Our target is a response regulator receiver domain-containing protein from Flavobacterium.

Target sequence: MKKHIFIIDDDPISIIILKKNLELIAISEEIVTFSNGKDAFNHLEKEYLKNEQYVIFLDINMPEMNGWEFLNKVEHLITSQNTSIYLLTSSINKADMEKAKQFLLIEKYLSKPICKEVLIEIKEKNKL

Starting minibinder: MKGLSRKEREKILGKKLNKAQKSYIRILKKMKKQKGFTEQEEKDLFELFKEYVEDVTDEYLNN

Co-folded model of the target and the binder:
């Protein structure tokens, strides 16, 4: 089964930190990055396959299409059966934590940068 | 770069570097507020930032 790892974040340093940490825990899958939600949505709209696995690291705070708007747009396109989304924020807050629980696609709501131990848990859960 | 002049590539590079610097400063400030943030972690973050700057500069000016 083909496995995809996407990072959707407009912050170039956040992207590099996450990519480096994924590589350090021996992730061998290709990591594809998108600097905005629209490009990520357009890619999924064209290329998403229900028989392939997707692990998506999604930042909430992006210009134009934030993480919540992205989630609303993909909700009818992708499914939690083969896609796990890790919603990322610079600062955890209770309102967003409760909002995240309303999305079946969201596996966890996490603070950036994600520590190595949590990334190892994500790797094991998704069999990466 | 696809059909871009040197001047256009330099302008795009300048925007990318400015954004990266603002991001680096913001992330560093957040990490320094975390208990257990070490001097080695600060050095590691700076090296990642430096690698990004070098890679982007090479992409837009040397290739």
């Amino acid at each position: 089964m083909k496995k995809h790892i996407f990072i959707i974040d407009d912050d170039p340093i956040s992207i590099i930190i996450l990519k480096k940490n994924l590589e350090l825990i021996a992730i061998s899958e290709e990591i594809v990055t998108f600097s905005n939600g629209k490009d990520a949505f357009n890619h999924l709209e064209k290329e998403y396959l229900k028989n392939e696995q997707y692990v998506i690291f999604l930042d909430i705070n992006m210009p134009e299409m934030n993480g919540w708007e992205f989630l609303n747009k993909v909700e009818h396109l992708i499914t939690s059966q083969n896609t796990s989304i890790y919603l990322l924020t610079s600062s955890i807050n209770k309102a967003d934590m409760e909002k995240a629980k309303q999305f079946l696609l969201i596996e966890k709501y996490l603070s950036k940068p994600i520590c190595k131990e949590v990334l190892i848990e994500i790797k094991e859960k998704n069999k990466l | 770069m696809k059909g871009l002049s040197r001047k256009e590539r330099e302008k795009i590079l300048g925007k990318k570097l400015n954004k990266a610097q603002k991001s680096y400063i913001r992330i560093l400030k957040k990490m320094k507020k975390q208990k257990g943030f070490t001097e080695q972690e600060e050095k590691d973050l700076f090296e990642l930032f430096k690698e990004y700057v070098e890679d982007v500069t090479d992409e837009y000016l040397n290739n």

Every structure and binding outcome here is computed rather than measured.

We begin with S23D, where the binder's Ser23 hydrogen-bonds to the target's Asp11 and rests against Ile13. Predicted binding is far weaker, and no reliable pose emerges. The likely trouble is a negative charge placed beside another.

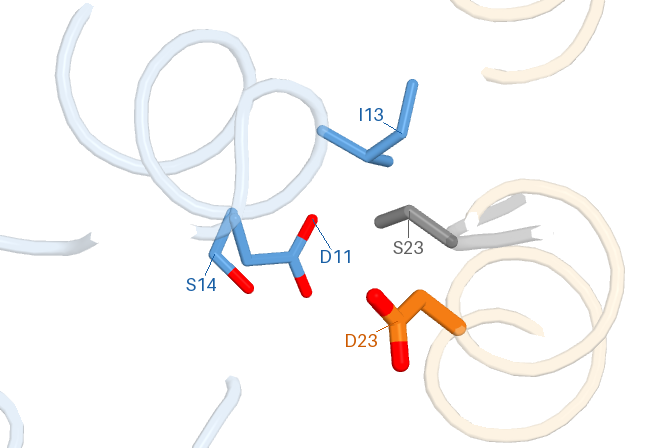
S23D near the target's Asp11, Ile13 and Ser14, with the old side chain gray, the new one orange and target residues blue. The close-ups each come from a single predicted structure, whose polar contacts are dashed; the text counts only contacts that most of the models share.

Our reference, the best design so far, is still the start, and we apply K19R and I27L. Lys19 forms a salt bridge and a backbone hydrogen bond with the target's Asp10; Ile27 touches its Ile13 and Ile17. Computed binding goes down. Arg19 and Leu27 keep those partners, and Leu27 also reaches Pro113. The binder's Lys30 loses a hydrogen bond to the target's Ser111, but the contacts offer no clear explanation.

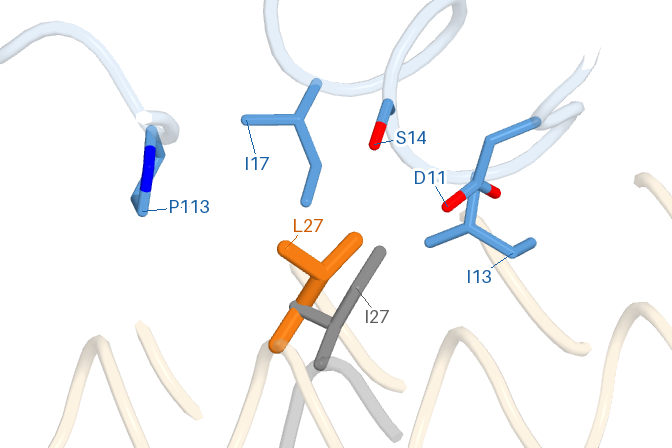
I27L among the target's Ile13, Ser14, Ile17 and Pro113.

Now take the same two residues and make K19V and I27V. This candidate is predicted to bind more weakly. Val19 trades the target's Asp10 for Pro12, Val27 no longer reaches Ile17, and the binder's Tyr52 leaves Ile13. Small gains elsewhere apparently cannot compensate.

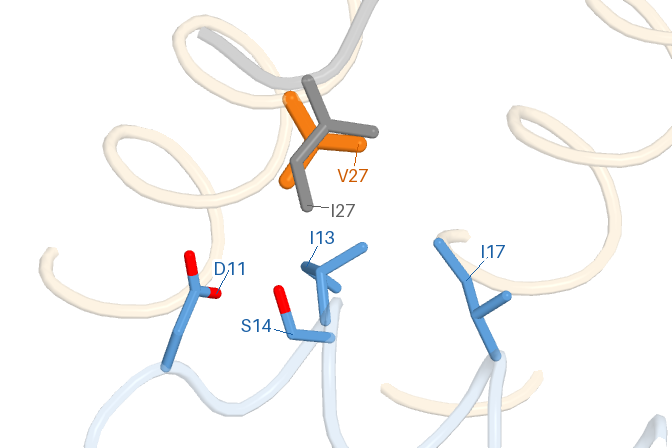
I27V beside the target's Ile13 and Ile17.

Next come K19M and K30R. Lys19 pairs with the target's Asp10, while Lys30 hydrogen-bonds to its Ser111 and the backbones of Ser90 and Lys112. The pair is predicted to destabilize the complex severely, leaving its arrangement uncertain. Methionine cannot form a salt bridge, and arginine may fit those backbone partners poorly; either could matter.

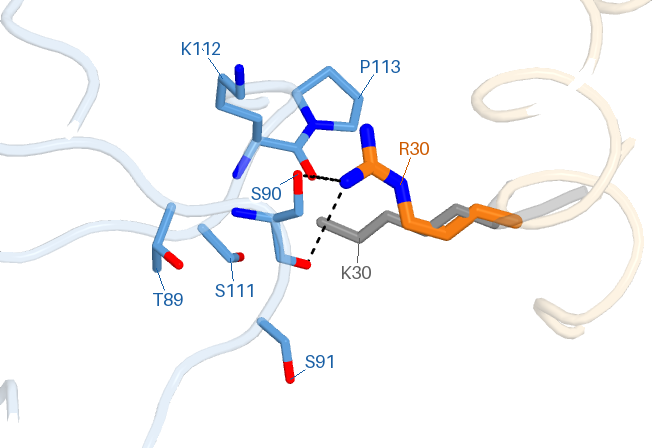
K30R near the target's Ser90, Ser111, Lys112 and Pro113.

What about Y24R, when the binder's Tyr24 only grazes the target's Ile13? Computed binding drops sharply, with no dependable pose. So light a contact hardly explains this, though a charge may be unwelcome near that hydrophobic side chain.

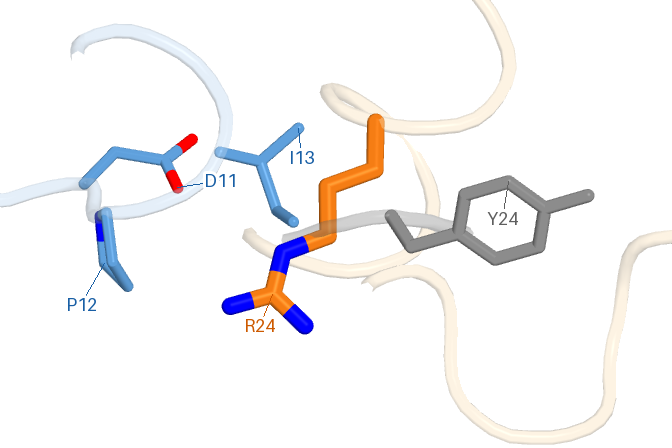
Y24R near the target's Asp11, Pro12 and Ile13.

A20E changes an alanine that just brushes the target's Pro12 and Ile13. The candidate is predicted to bind much more weakly and cannot be placed with confidence. Glutamate is probably too large here, and brings negative charge toward the target's aspartates.

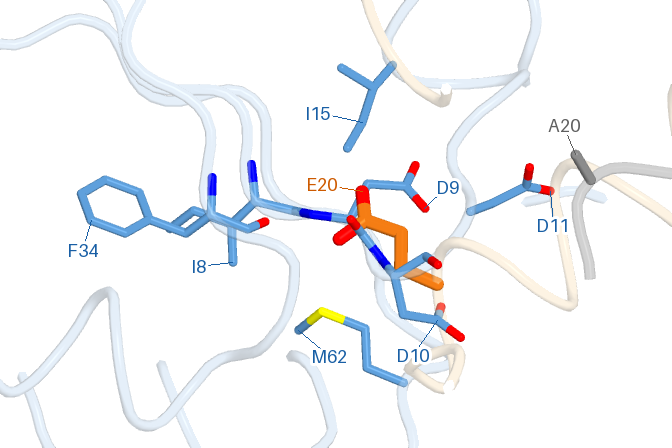
A20E, overlaid on the reference pose, near the target's Asp9, Asp10 and Asp11.

The following candidate combines R26K and L45E. Arg26 makes a salt bridge with the target's Asp11, and Leu45 lies against its Ile17. Predicted binding is much weaker, and the pose is unresolved. Since lysine preserves the charge, I suspect the glutamate facing a hydrophobic surface, but the edits are not separated.

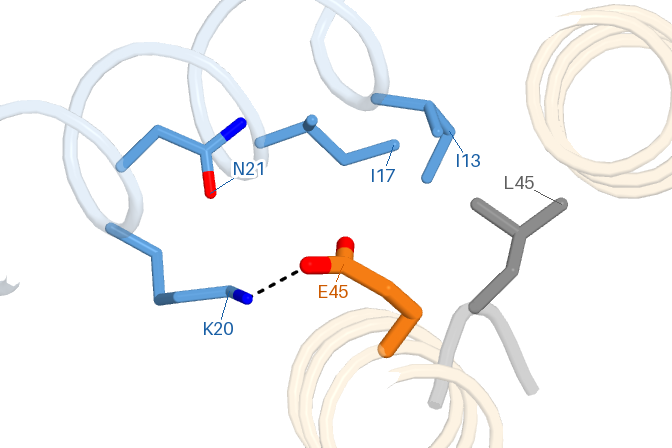
L45E near the target's Ile13, Ile17, Lys20 and Asn21.

Consider Y52I, at a tyrosine covering the target's Pro12, Ile13 and Ile16. This edit is predicted to destabilize the complex greatly, and yields no trustworthy pose. Isoleucine is hydrophobic too, but presumably cannot reproduce tyrosine's shape and reach.

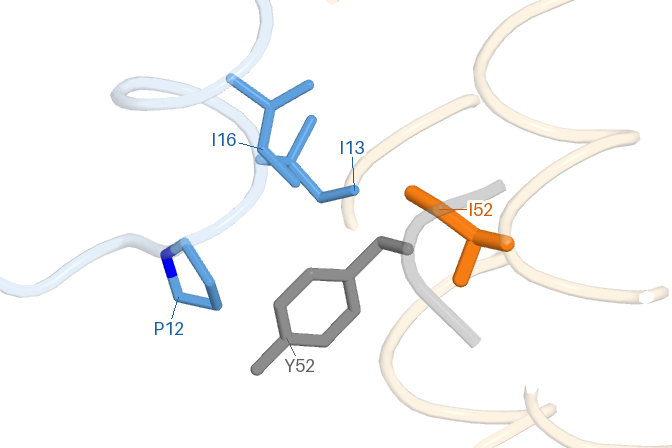
Y52I with the target's Pro12, Ile13 and Ile16.

We return to Ser23, partner of the target's Asp11 and Ile13, with S23A. Computed binding falls steeply, and the binder's placement is uncertain. Alanine adds neither bulk nor charge, so together with S23D this suggests the position needs a hydrogen-bond donor for Asp11.

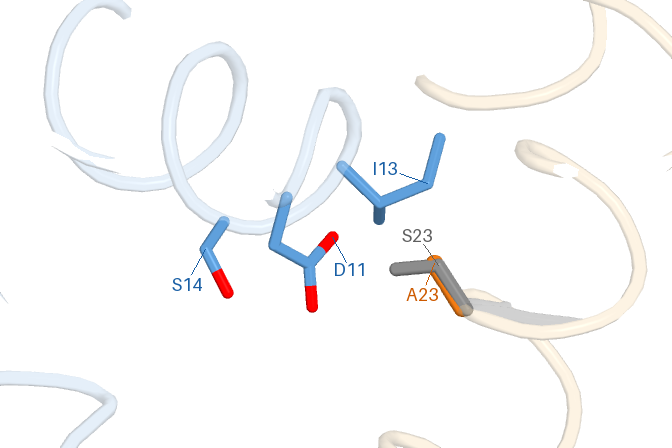
S23A, overlaid on the reference pose, beside the target's Asp11, Ile13 and Ser14.

Y24D and Y52N replace both the tyrosine skimming the target's Ile13 and the one spanning Pro12, Ile13 and Ile16. Predicted binding is far weaker, without a credible pose. That fits the single edits at these positions: both rings may be needed.

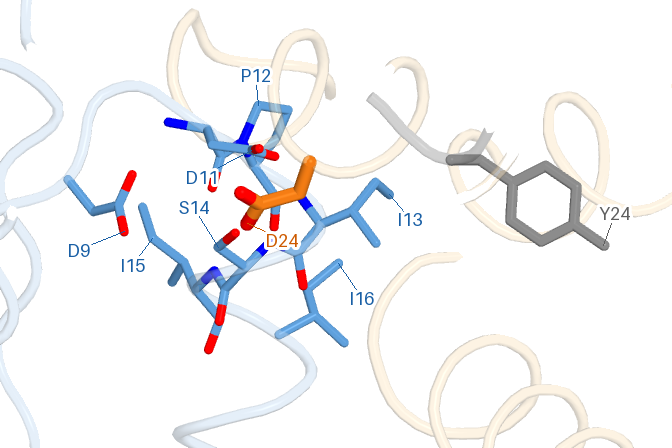
Y24D, overlaid on the reference pose, near the target's Asp11, Pro12 and Ile13.

Now we try R26D, at the arginine paired with the target's Asp11. The edit is predicted to stabilize the complex, and this candidate becomes the reference. Asp26 makes no lasting target contact, and Lys30 gives up its hydrogen bonds to the target's Ser111 and Lys112. However, the binder's Ile27 gains Pro113, while its Gln34 hydrogen-bonds to the Pro113 backbone and touches Cys115. Perhaps releasing the salt bridge lets the binder settle toward that target loop.

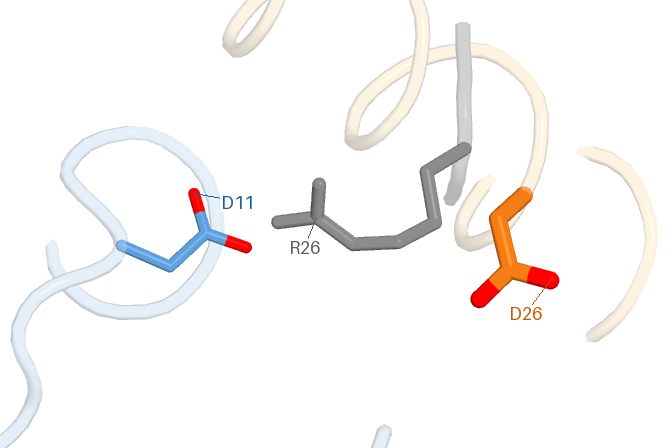
R26D and the target's Asp11.

On this background come I27L and Y52R. Ile27 now contacts the target's Ile13, Ser14, Ile17 and Pro113, and Tyr52 still covers Pro12, Ile13 and Ile16. The candidate is predicted to bind far more weakly, with no settled pose. Trading the ring for a charged chain is a plausible cause, though leucine may contribute.

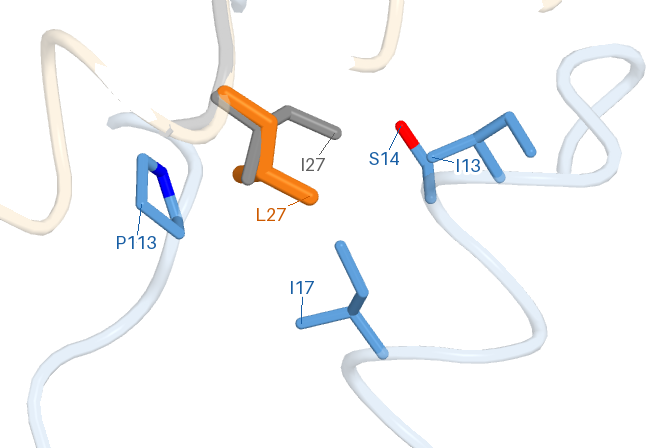
I27L, overlaid on the reference pose, among the target's Ile13, Ser14, Ile17 and Pro113.

Then we have Q21E and E41S. The binder's Gln21 has no persistent target partner, while Glu41 forms a salt bridge with the target's Lys116. Computed binding goes up, so both edits enter the reference. Neither new residue holds a steady contact. The gain is unexplained, but that salt bridge appears dispensable.

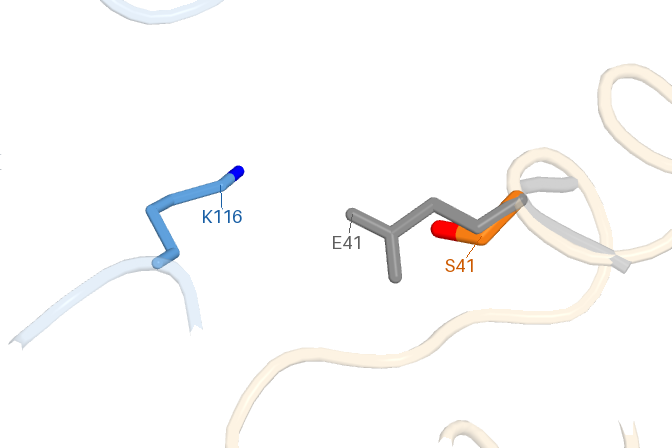
E41S and the target's Lys116.

I27R and Y52F alter the isoleucine touching the target's Ile13, Ile17 and Pro113, and the tyrosine over Pro12, Ile13 and Ile16. Together they are predicted to destabilize the complex markedly, and no convincing pose results. Burying arginine among hydrophobic residues is probably costly, though tyrosine's missing hydroxyl could also count.

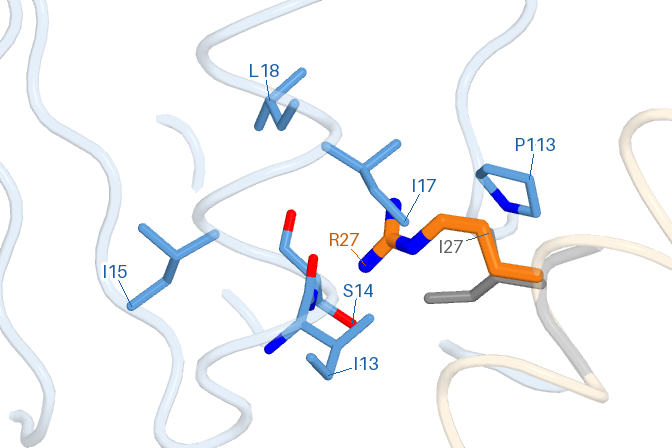
I27R, overlaid on the reference pose, near the target's Ile13, Ile17 and Pro113.

Let's turn to M31L and L45F, where Met31 touches the target's Pro113 and Leu45 its Ile17. This candidate is predicted to bind more tightly and becomes our reference. Leu31 bridges Ile17 and Pro113, Phe45 spans Ile13 and Ile17, and the binder's Ile27 exchanges Ile17 for Ser14. The pair seems to cover the hydrophobic patch more fully, though we cannot credit either edit alone.

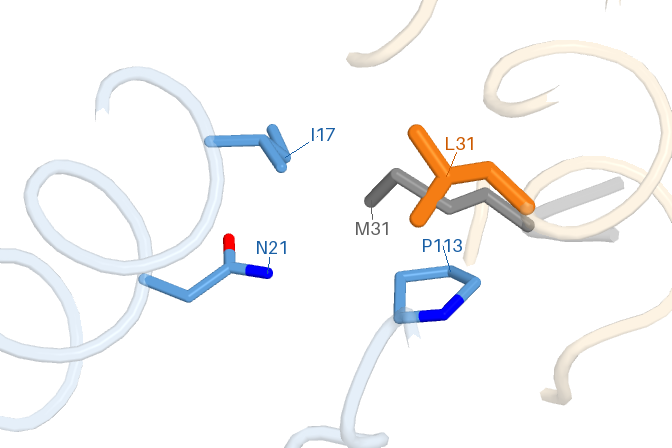
M31L near the target's Ile17, Asn21 and Pro113.

F49Y adds a hydroxyl to a binder ring resting on the target's Ile13. Predicted binding is essentially unchanged, and we keep Phe49. Tyrosine makes the same contact, suggesting that the ring does the work.

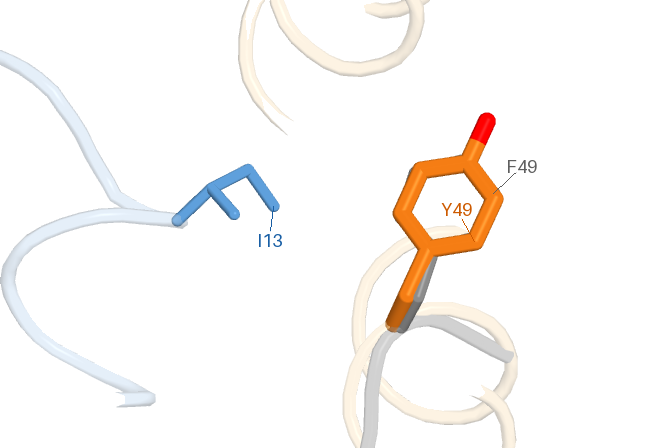
F49Y beside the target's Ile13.

Here are Q34I and F45A. Gln34 hydrogen-bonds to the backbone of the target's Pro113 and touches Cys115; Phe45 covers Ile13 and Ile17. Computed binding goes down a long way, leaving the pose in doubt. Isoleucine's side chain cannot hydrogen-bond and alanine likely leaves a gap, so either could be responsible.

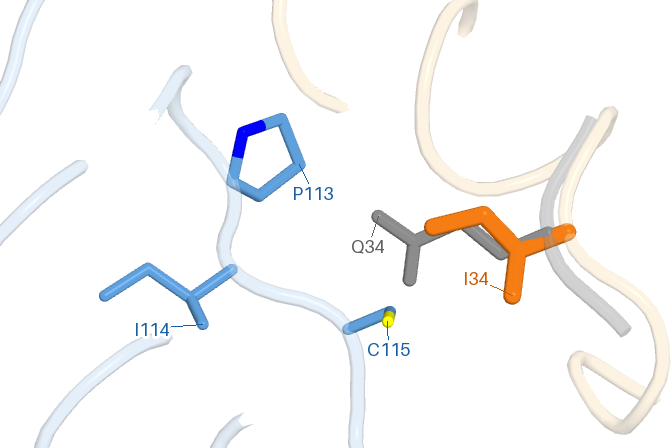
Q34I, overlaid on the reference pose, beside the target's Pro113, Ile114 and Cys115.

Now pair K16E with Y52F. The binder's Lys16 has no stable target contact, while Tyr52 sits on the target's Pro12, Ile13 and Ile16. Predicted binding is much weaker, again without a reliable pose. Both candidates carrying Phe52 fare badly, hinting that the hydroxyl matters, but here the added negative charge could instead repel the target's aspartates.

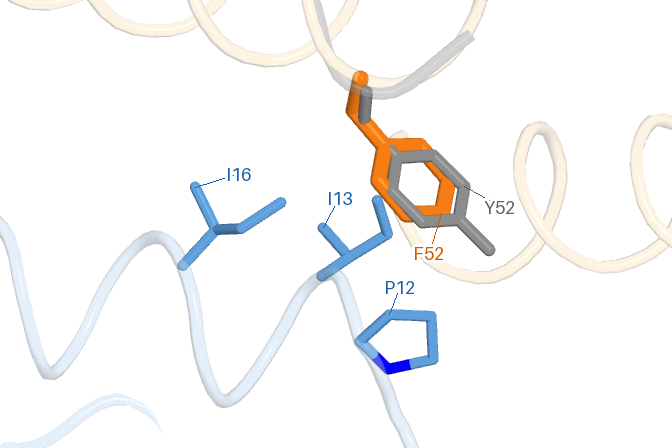
Y52F, overlaid on the reference pose, with the target's Pro12, Ile13 and Ile16.

The best design overall therefore carries Q21E, R26D, M31L, E41S and L45F. It is predicted to bind far more tightly than the start, with a confidently modelled interface.

Final sequence: MKGLSRKEREKILGKKLNKAEKSYIDILKKLKKQKGFTEQSEKDFFELFKEYVEDVTDEYLNN

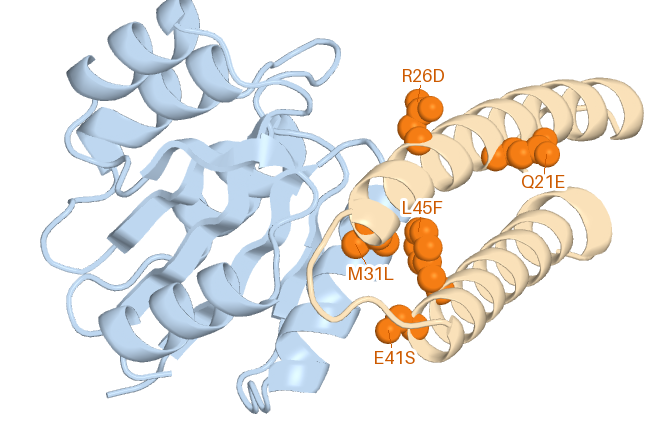
The whole final complex, with the target pale blue, the binder pale orange and side chains that differ from the start as orange spheres.

So what does this target want? The predictions favor close hydrophobic coverage of its Pro12, Ile13, Ile16, Ile17 and Pro113. The binder supplies that with Ile27, Leu31, Phe45, Tyr52 and an aromatic ring at 49, while Leu48 meets the target's Ile16 and Lys20. They also favor keeping alanine at binder position 20 and tyrosine at 24, light as those contacts are.

Around that core, the favored design has polar anchors: Ser23 for the target's Asp11, Lys19 for Asp10, and Lys30 and Gln34 for the backbones of Ser90 and Pro113. Of these, only Ser23 is tested alone. The predictions argue against charges facing the hydrophobic patch, acids at binder positions 20 and 23, and replacing Tyr52. And they do not reward every salt bridge, since computed binding improves in candidates that give up those at binder positions 26 and 41.